Minibinder design against an RNA polymerase sigma factor domain-containing protein

The target is an RNA polymerase sigma factor 70 region 4 type 2 domain-containing protein.

Target sequence: MQDAADADLIREYKATGKLDYLAALYQRYINLVYGVCLQYFDEEASKDAVMLIFEELITKLKQHEVQNFKSWLHVLSRNHCLMKLRAMKNKESLHVSVDEYPLMENGETGHHDNGITLEDNLQSMEKCLETLPEEQKRSVDLFYLKEKSYREVCVITGYEMNKVKSYIQNGKRNLKICMEQQHA

Starting binder sequence: SRRRRRLAAFILARLAEARRRVRAGSSPAEYELAVFLFELDVGESLTERFRRRYRAFRRRAAAEGTRESYIDALDRFAALVDLFPQDLPDEDR

Computed backbone of the complex, before any changes:
């Protein structure tokens, strides 16, 4: 039998599309979903799976008439984990790269825009980076644009960890101010 | 735990600001700027797990390139932050 609070949250989610209702619903069952995932994965992969199952729920719940959410969610979670395990064991689609296909090289997606373009944003960012002291510029570039960890930034630059954190914090503040002024 | 709740509130406030900028914008370049400024505000406050989910949402939004796709991405990420504050760093990382 479906909980009355579950039925209310499902109704509101389907009626409004507001994720607040879905999140409140999912909150009631996070431990159940996590427990299911732990039967198939280690702790870190299970944490990933719990987030991915919520994301799947965003569309799946709209597509189905669910009479017992807890039981349905249990099945959804189990099927998610089994599908992921099958994909991991098969390793068949190694050539599929998200970086190449979804981006399409981002060939200036601003078609028909007479305003600011994505290339203009890049040029503005490059100009703003040039305004930073060298240590801040290098640290911000490595951390935010090259997506390095703090430790990797330390290794690449030779800067101490405390200095790297300071350079990034100050550099990001200055970069934000500069970017906001150029686009205000 | 209290630190994580404060950090989640900070991230959610910055997401709300990014959302307002996207709603006020009229082009993909303005939407991209709004999310970039959000990234500058909170990037060091996110775990790698959160960063992976955020990047997936952002790529999906950029592929469609509409105001609604960016609003959807921000709303999806806000829901994850609200649901999983325990996955935020407990200390400065």
């Amino acid at each position: 039998m479906q909980d009355a609070a579950d039925a209310d949250l499902i109704r509101e989610y389907k009626a409004t599309g507001k994720l607040d209702y879905l999140a409140a619903l999912y909150q009631r069952y996070i431990n159940l979903v996590y427990g299911v995932c732990l039967q198939y994965f280690d702790e870190e992969a299970s944490k990933d799976a719990v987030m991915l199952i919520f994301e799947e729920l965003i569309t799946k719940l709209k597509q189905h008439e669910v009479q017992n959410f807890k039981s349905w969610l249990h099945v959804l979670s189990r099927n998610h984990c089994l599908m992921k395990l099958r994909a991991m064991k098969n390793k068949e689609s190694l050539h599929v790269s998200v970086d190449e296909y979804p981006l399409m090289e981002n060939g200036e997606t601003g078609h028909h825009d007479n305003g600011i373009t994505l290339e203009d944003n890049l040029q503005s960012m490059e100009k703003c980076l040039e305004t930073l002291p060298e240590e801040q510029k290098r640290s911000v570039d490595l951390f935010y644009l090259k997506e390095k960890s703090y430790r990797e930034v330390c290794v690449i630059t030779g800067y101490e960890m405390n200095k790297v954190k300071s350079y990034i914090q100050n550099g990001k503040r200055n970069l934000k101010i500069c970017m906001e002024q150029q686009h205000a | 735990s209290r630190r994580r709740r404060r950090l989640a509130a900070f991230i959610l406030a910055r997401l709300a600001e990014a959302r307002r900028r996207v709603r006020a914008g009229s082009s993909p370049a303005e939407y991209e700027l709004a999310v970039f400024l959000f990234e500058l505000d909170v990037g060091e406050s996110l775990t790698e797990r959160f960063r992976r989910r955020y990047r997936a949402f952002r790529r999906r939004a950029a592929a469609e390139g509409t105001r609604e796709s960016y609003i959807d991405a921000l709303d999806r990420f806000a829901a994850l932050v609200d649901l999983f504050p325990q996955d935020l760093p407990d200390e400065d990382r």

All structures and outcomes described here are model predictions, and none comes from an experiment.

The first variant makes the change Y31W in binder helix 2 and is predicted to bind worse than the starting design. Neither ring holds a steady contact with the target. Elsewhere, binder L40 loses a backbone hydrogen bond to target Y144 and the contacts around target E147 rearrange, but no clear cause emerges. The starting design remains the incumbent.

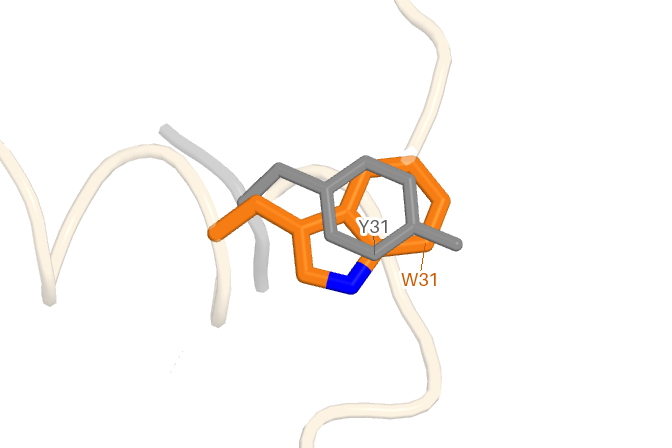
Binder change Y31W, with the old side chain gray and the new one orange; target residues, blue in close-ups, are too distant to be drawn here. Only one of the repeated predictions is pictured each time, with dashes for its possible hydrogen bonds; only those that persist from model to model count as bonds in the text.

Combining R76Q, F84M, D87A and R93E gives a variant far inferior by the score, with no reliable placement on the target. In the incumbent, binder R76 rests against target I58, F84 against target I30, V50 and M51, and D87 against target M51, while R93 has no steady partner. The loss cannot be assigned to any one change.

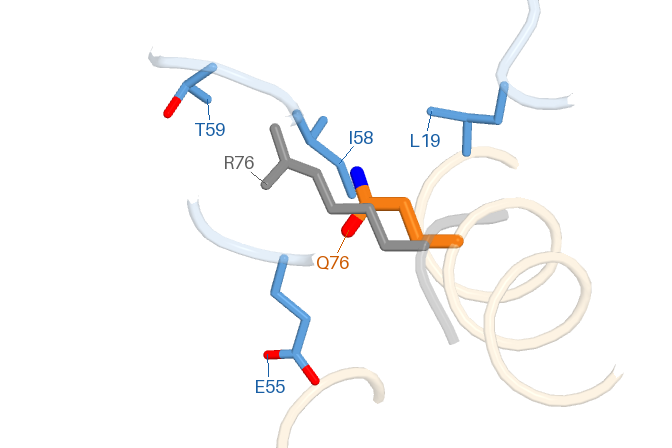
Binder change R76Q, with target L19, E55, I58 and T59.

With A29L, the modelled interface deteriorates sharply. The original alanine in binder helix 2 lies against target I116, whereas the leucine variant has no dependable bound arrangement. There may be too little room for a larger side chain.

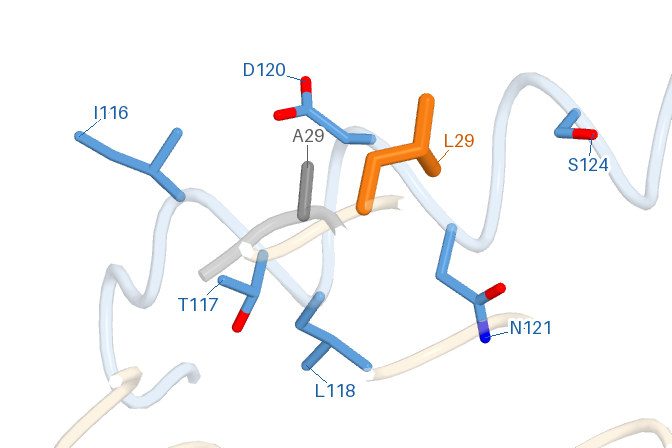
Binder change A29L, with nearby target residues including I116, T117 and N121.

R49K, in binder helix 3, is predicted to destabilize the complex severely. The arginine forms salt bridges with target E44 and D48, hydrogen bonds to the target E44 backbone and lies along target K47 and M51. Lysine keeps the charge, yet the binder's position becomes uncertain, suggesting that a single amino group cannot replace arginine's branched set of hydrogen bond donors.

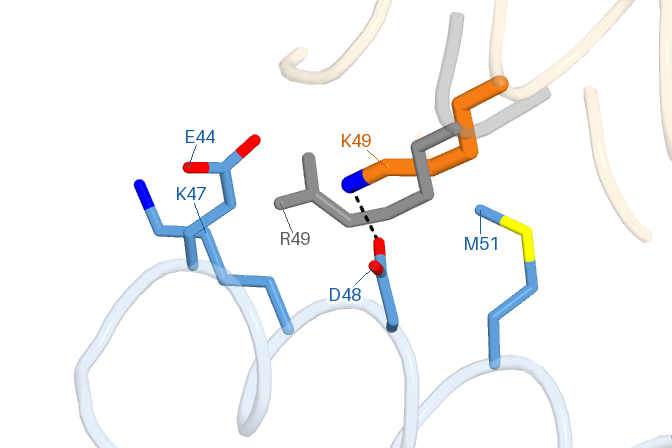
Binder change R49K, with target E44, K47, D48 and M51.

The F84V variant is inferior by the score. From a binder loop, phenylalanine covers target I30, V50 and M51, while valine reaches only M51. The shorter side chain probably leaves this hydrophobic patch underfilled.

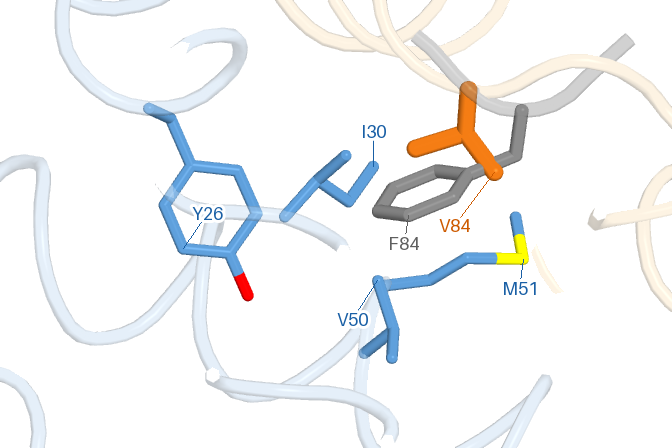
Binder change F84V, with target Y26, I30, V50 and M51.

L80K is predicted to bind far worse. The leucine in binder helix 4 nestles against target M51 and F54, and the lysine variant cannot be placed with confidence. Burying a charge among these nonpolar side chains is the likely cost.

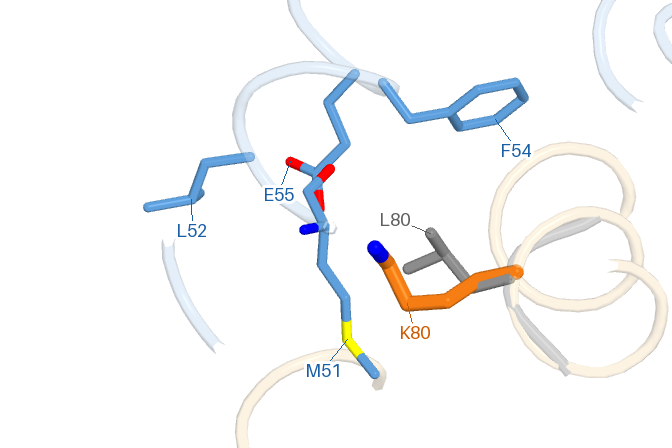
Binder change L80K, laid onto the earlier design's pose, with target M51, L52, F54 and E55.

With D87F, the modelled interface improves. The aspartate in this binder loop touches only target M51, whereas phenylalanine meets both K47 and M51. An aromatic ring plausibly suits methionine and the hydrocarbon stem of lysine better than a carboxylate does. Binder F84 also gains contact with target Y26, and binder R59 forms a salt bridge with target E147. This variant becomes the incumbent.

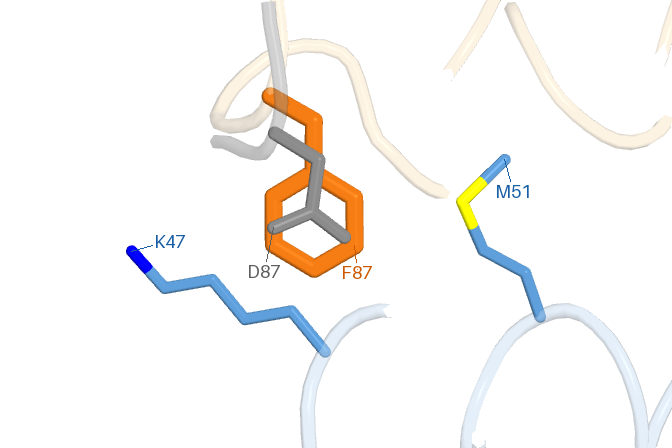
Binder change D87F, with target K47 and M51.

L33V is about level with the new incumbent by the score and is not kept. Leucine in binder helix 2 leans on target H183, while valine only grazes target N121 and M179. Binder L37 gains contact with target K176, which may offset the lost packing.

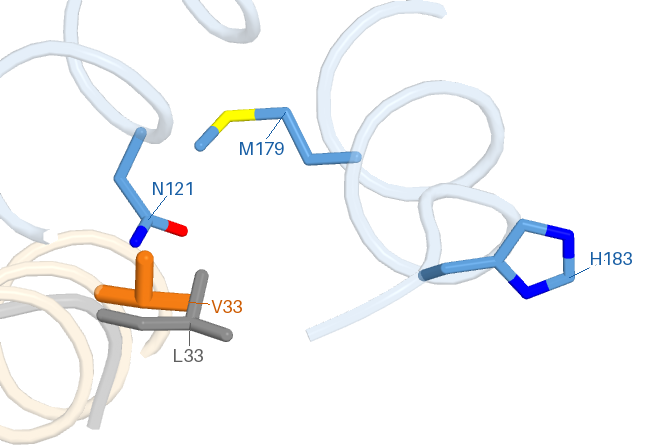
Binder change L33V, with target N121, M179 and H183.

The R49I variant is predicted to bind far worse. Isoleucine preserves the packing against target K47 and M51 but gives up the salt bridges to target E44 and D48, along with the backbone hydrogen bond. Taken with R49K, this suggests that neither packing nor charge alone is enough here.

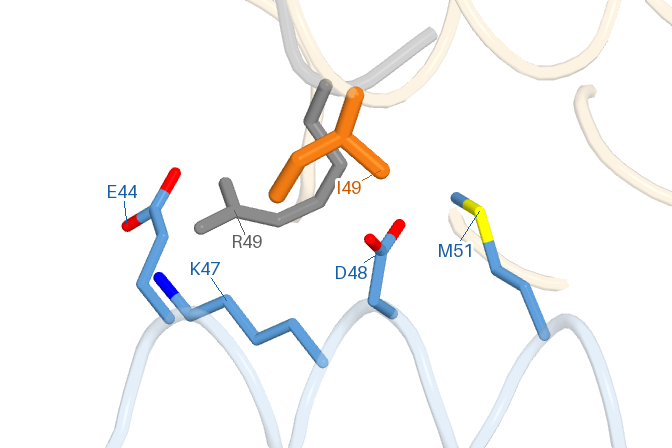
Binder change R49I, with target E44, K47, D48 and M51.

R55E leaves predicted binding essentially unchanged, and the incumbent stays. The arginine in binder helix 3 hydrogen bonds to the backbone of target F143 and E147, while glutamate finds no lasting partner. The binder shifts, bringing its E30 against target H183 and its F36 against target L118, which may compensate.

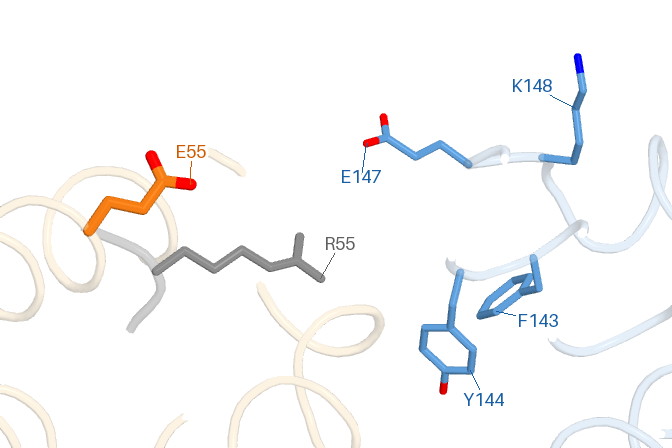
Binder change R55E, with target F143, Y144, E147 and K148.

P28T is predicted to destabilize the complex greatly. The proline in binder helix 2 has no steady target contact, and the variant yields no trustworthy pose, so contacts do not explain the result. Proline's rigid backbone may help set the local shape of the binder.

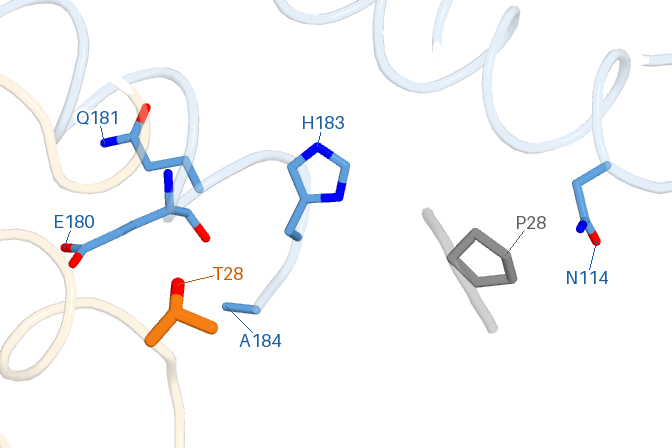
Binder change P28T, laid onto the earlier design's pose, with target N114, E180, Q181, H183 and A184.

With F84L, the modelled interface deteriorates greatly. Leucine still reaches target I30, V50 and M51 but loses Y26, and some distant hydrogen bonds also disappear. Since valine falls short too, the patch appears to favor a broad aromatic ring over hydrophobicity alone.

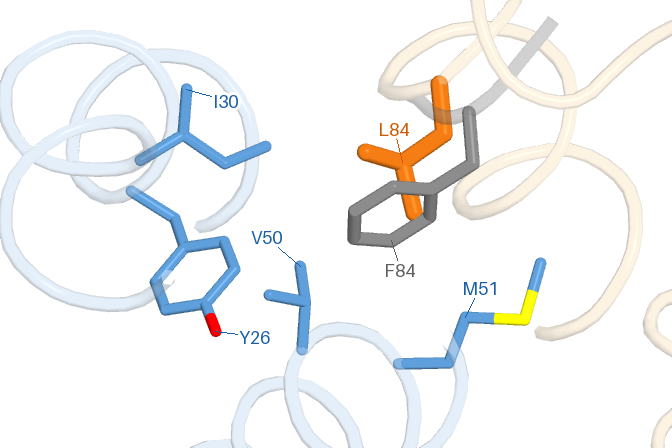
Binder change F84L, with target Y26, I30, V50 and M51.

A79E is far inferior by the score. This position in binder helix 4 keeps its contacts with target L19 and F54, but now places a negative charge close to target D20. Repulsion and the nonpolar surroundings probably both count against glutamate.

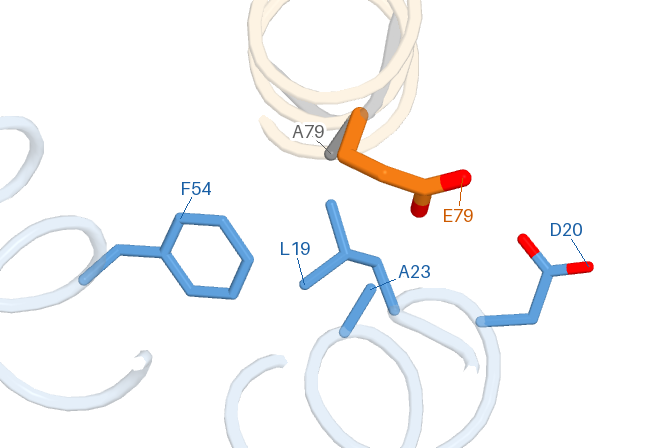
Binder change A79E, with target L19, D20, A23 and F54.

The F36A variant is predicted to bind much worse. Phenylalanine in binder helix 2 sits among target M125, L175 and M179, whereas alanine scarcely reaches M179. The pose shifts and binder A29 loses its contacts with target T117 and N121, consistent with the ring anchoring this helix.

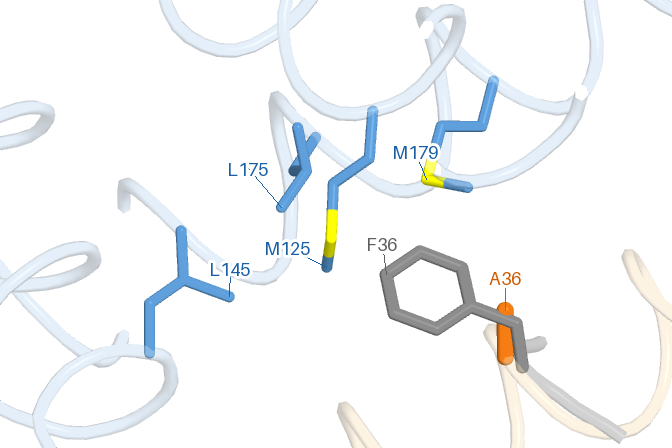
Binder change F36A, with target M125, L145, L175 and M179.

F57R is predicted to destabilize the complex. In binder helix 3, it trades packing against target E55 for a salt bridge with the same residue. Meanwhile, binder E44 loses its salt bridge to target K172, and binder A29 its hydrogen bond to target N121. The new ion pair apparently does not repay these losses.

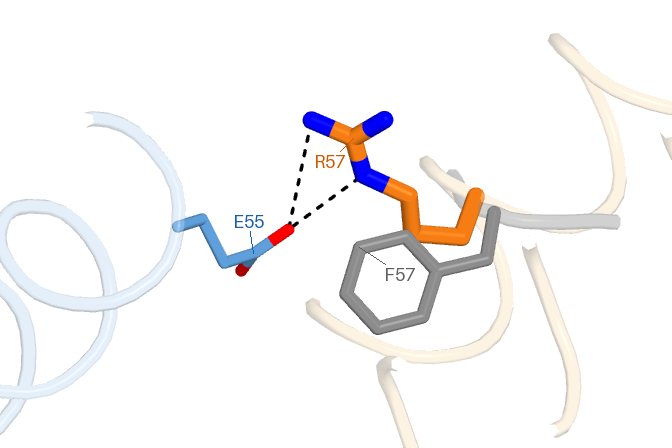
Binder change F57R, with target E55.

The E39Y variant is superior by the score and becomes the incumbent, retaining D87F. Both side chains at this position in binder helix 2 lie against target Y144, but tyrosine probably offers that ring a better matched surface. Binder E44 also moves, giving up packing against target K172 while gaining contact with target I168 and a hydrogen bond to the target Q169 backbone.

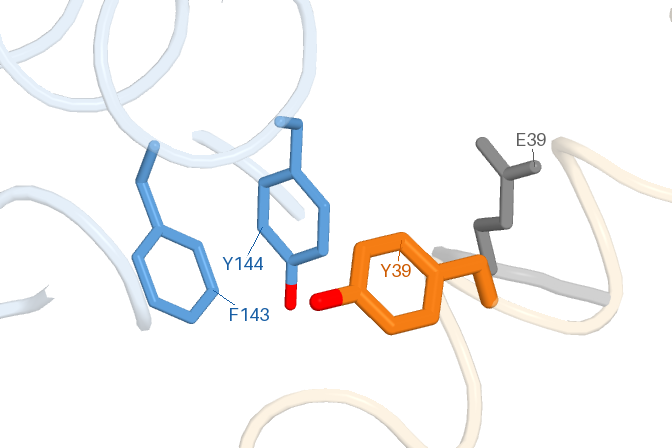
Binder change E39Y, with target F143 and Y144.

A78R is predicted to stabilize the complex and is carried forward. The alanine in binder helix 4 has no steady partner, while arginine reaches target D20 to form a salt bridge. That attraction seems to outweigh the new proximity of binder D82 to the same acidic residue. It also fits the A79E result, where the opposite charge near target D20 is disfavored.

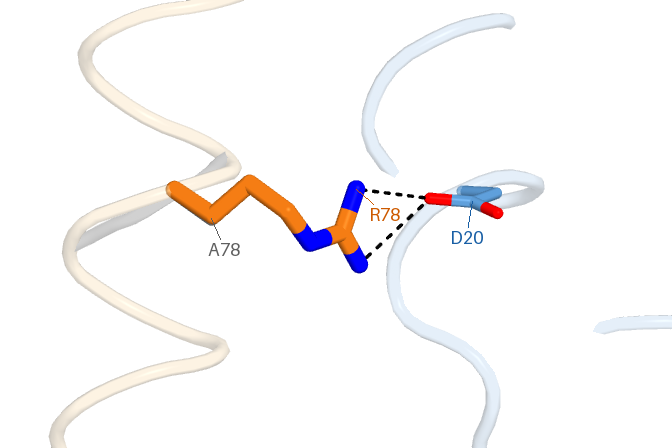
Binder change A78R, with target D20.

With Y31W, L37M, T47S and E64Q together, the modelled interface improves, and all four are kept. Leucine at position 37 of binder helix 2 only brushes target K176 and E180, whereas methionine settles against both and against M179. The other changed positions have no steady target contact before or after. L37M is thus a plausible contributor, but no variant isolates it. Y31W, unfavorable alone in the starting design, could be helping or merely tolerated here.

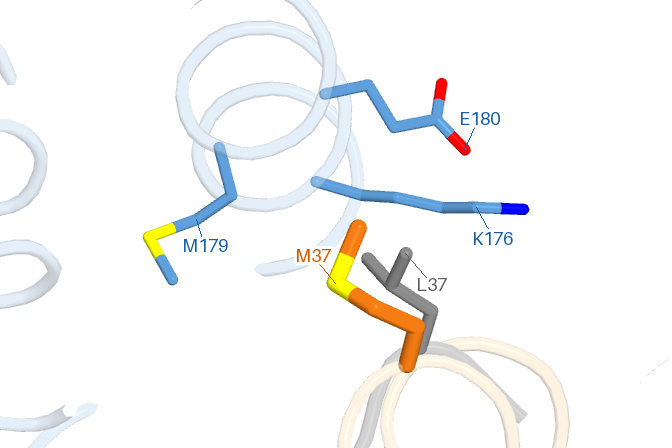
Binder change L37M, with target K176, M179 and E180.

This last variant is the best overall. It carries Y31W, L37M, E39Y, T47S, E64Q, A78R and D87F, has a confidently modelled interface, and is predicted to bind far better than the starting design.

Final binder sequence: SRRRRRLAAFILARLAEARRRVRAGSSPAEWELAVFMFYLDVGESLSERFRRRYRAFRRRAAAQGTRESYIDALDRFRALVDLFPQFLPDEDR

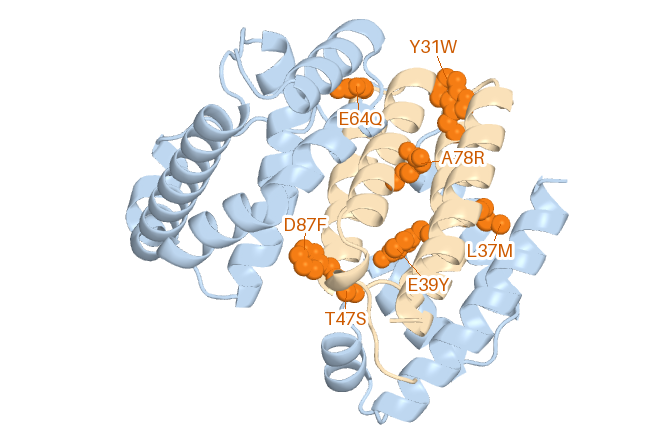
The whole final complex, with the target pale blue, the binder pale orange and the side chains that differ from the start as orange spheres.

The predictions favor a binder that covers two hydrophobic regions of this target. Binder helix 2 serves one, with a large ring at F36 against target M125 and L145, an aromatic Y39 against target Y144, and possibly a flexible M37 reaching target M179. The other, around target M51 and F54, takes a nonpolar binder L80 and phenylalanines at 84 and 87. Among polar contacts, the predictions favor arginine at binder position 49 for target E44 and D48, and at position 78 for target D20.

They also favor keeping the binder's P28, small A29 and aromatic F57, while L33V and R55E are tolerated without gain. The binder changes to avoid are shrinking F36 or F84, putting lysine at 80, placing an acid at 79 beside target D20, and replacing R49, even with another positive residue.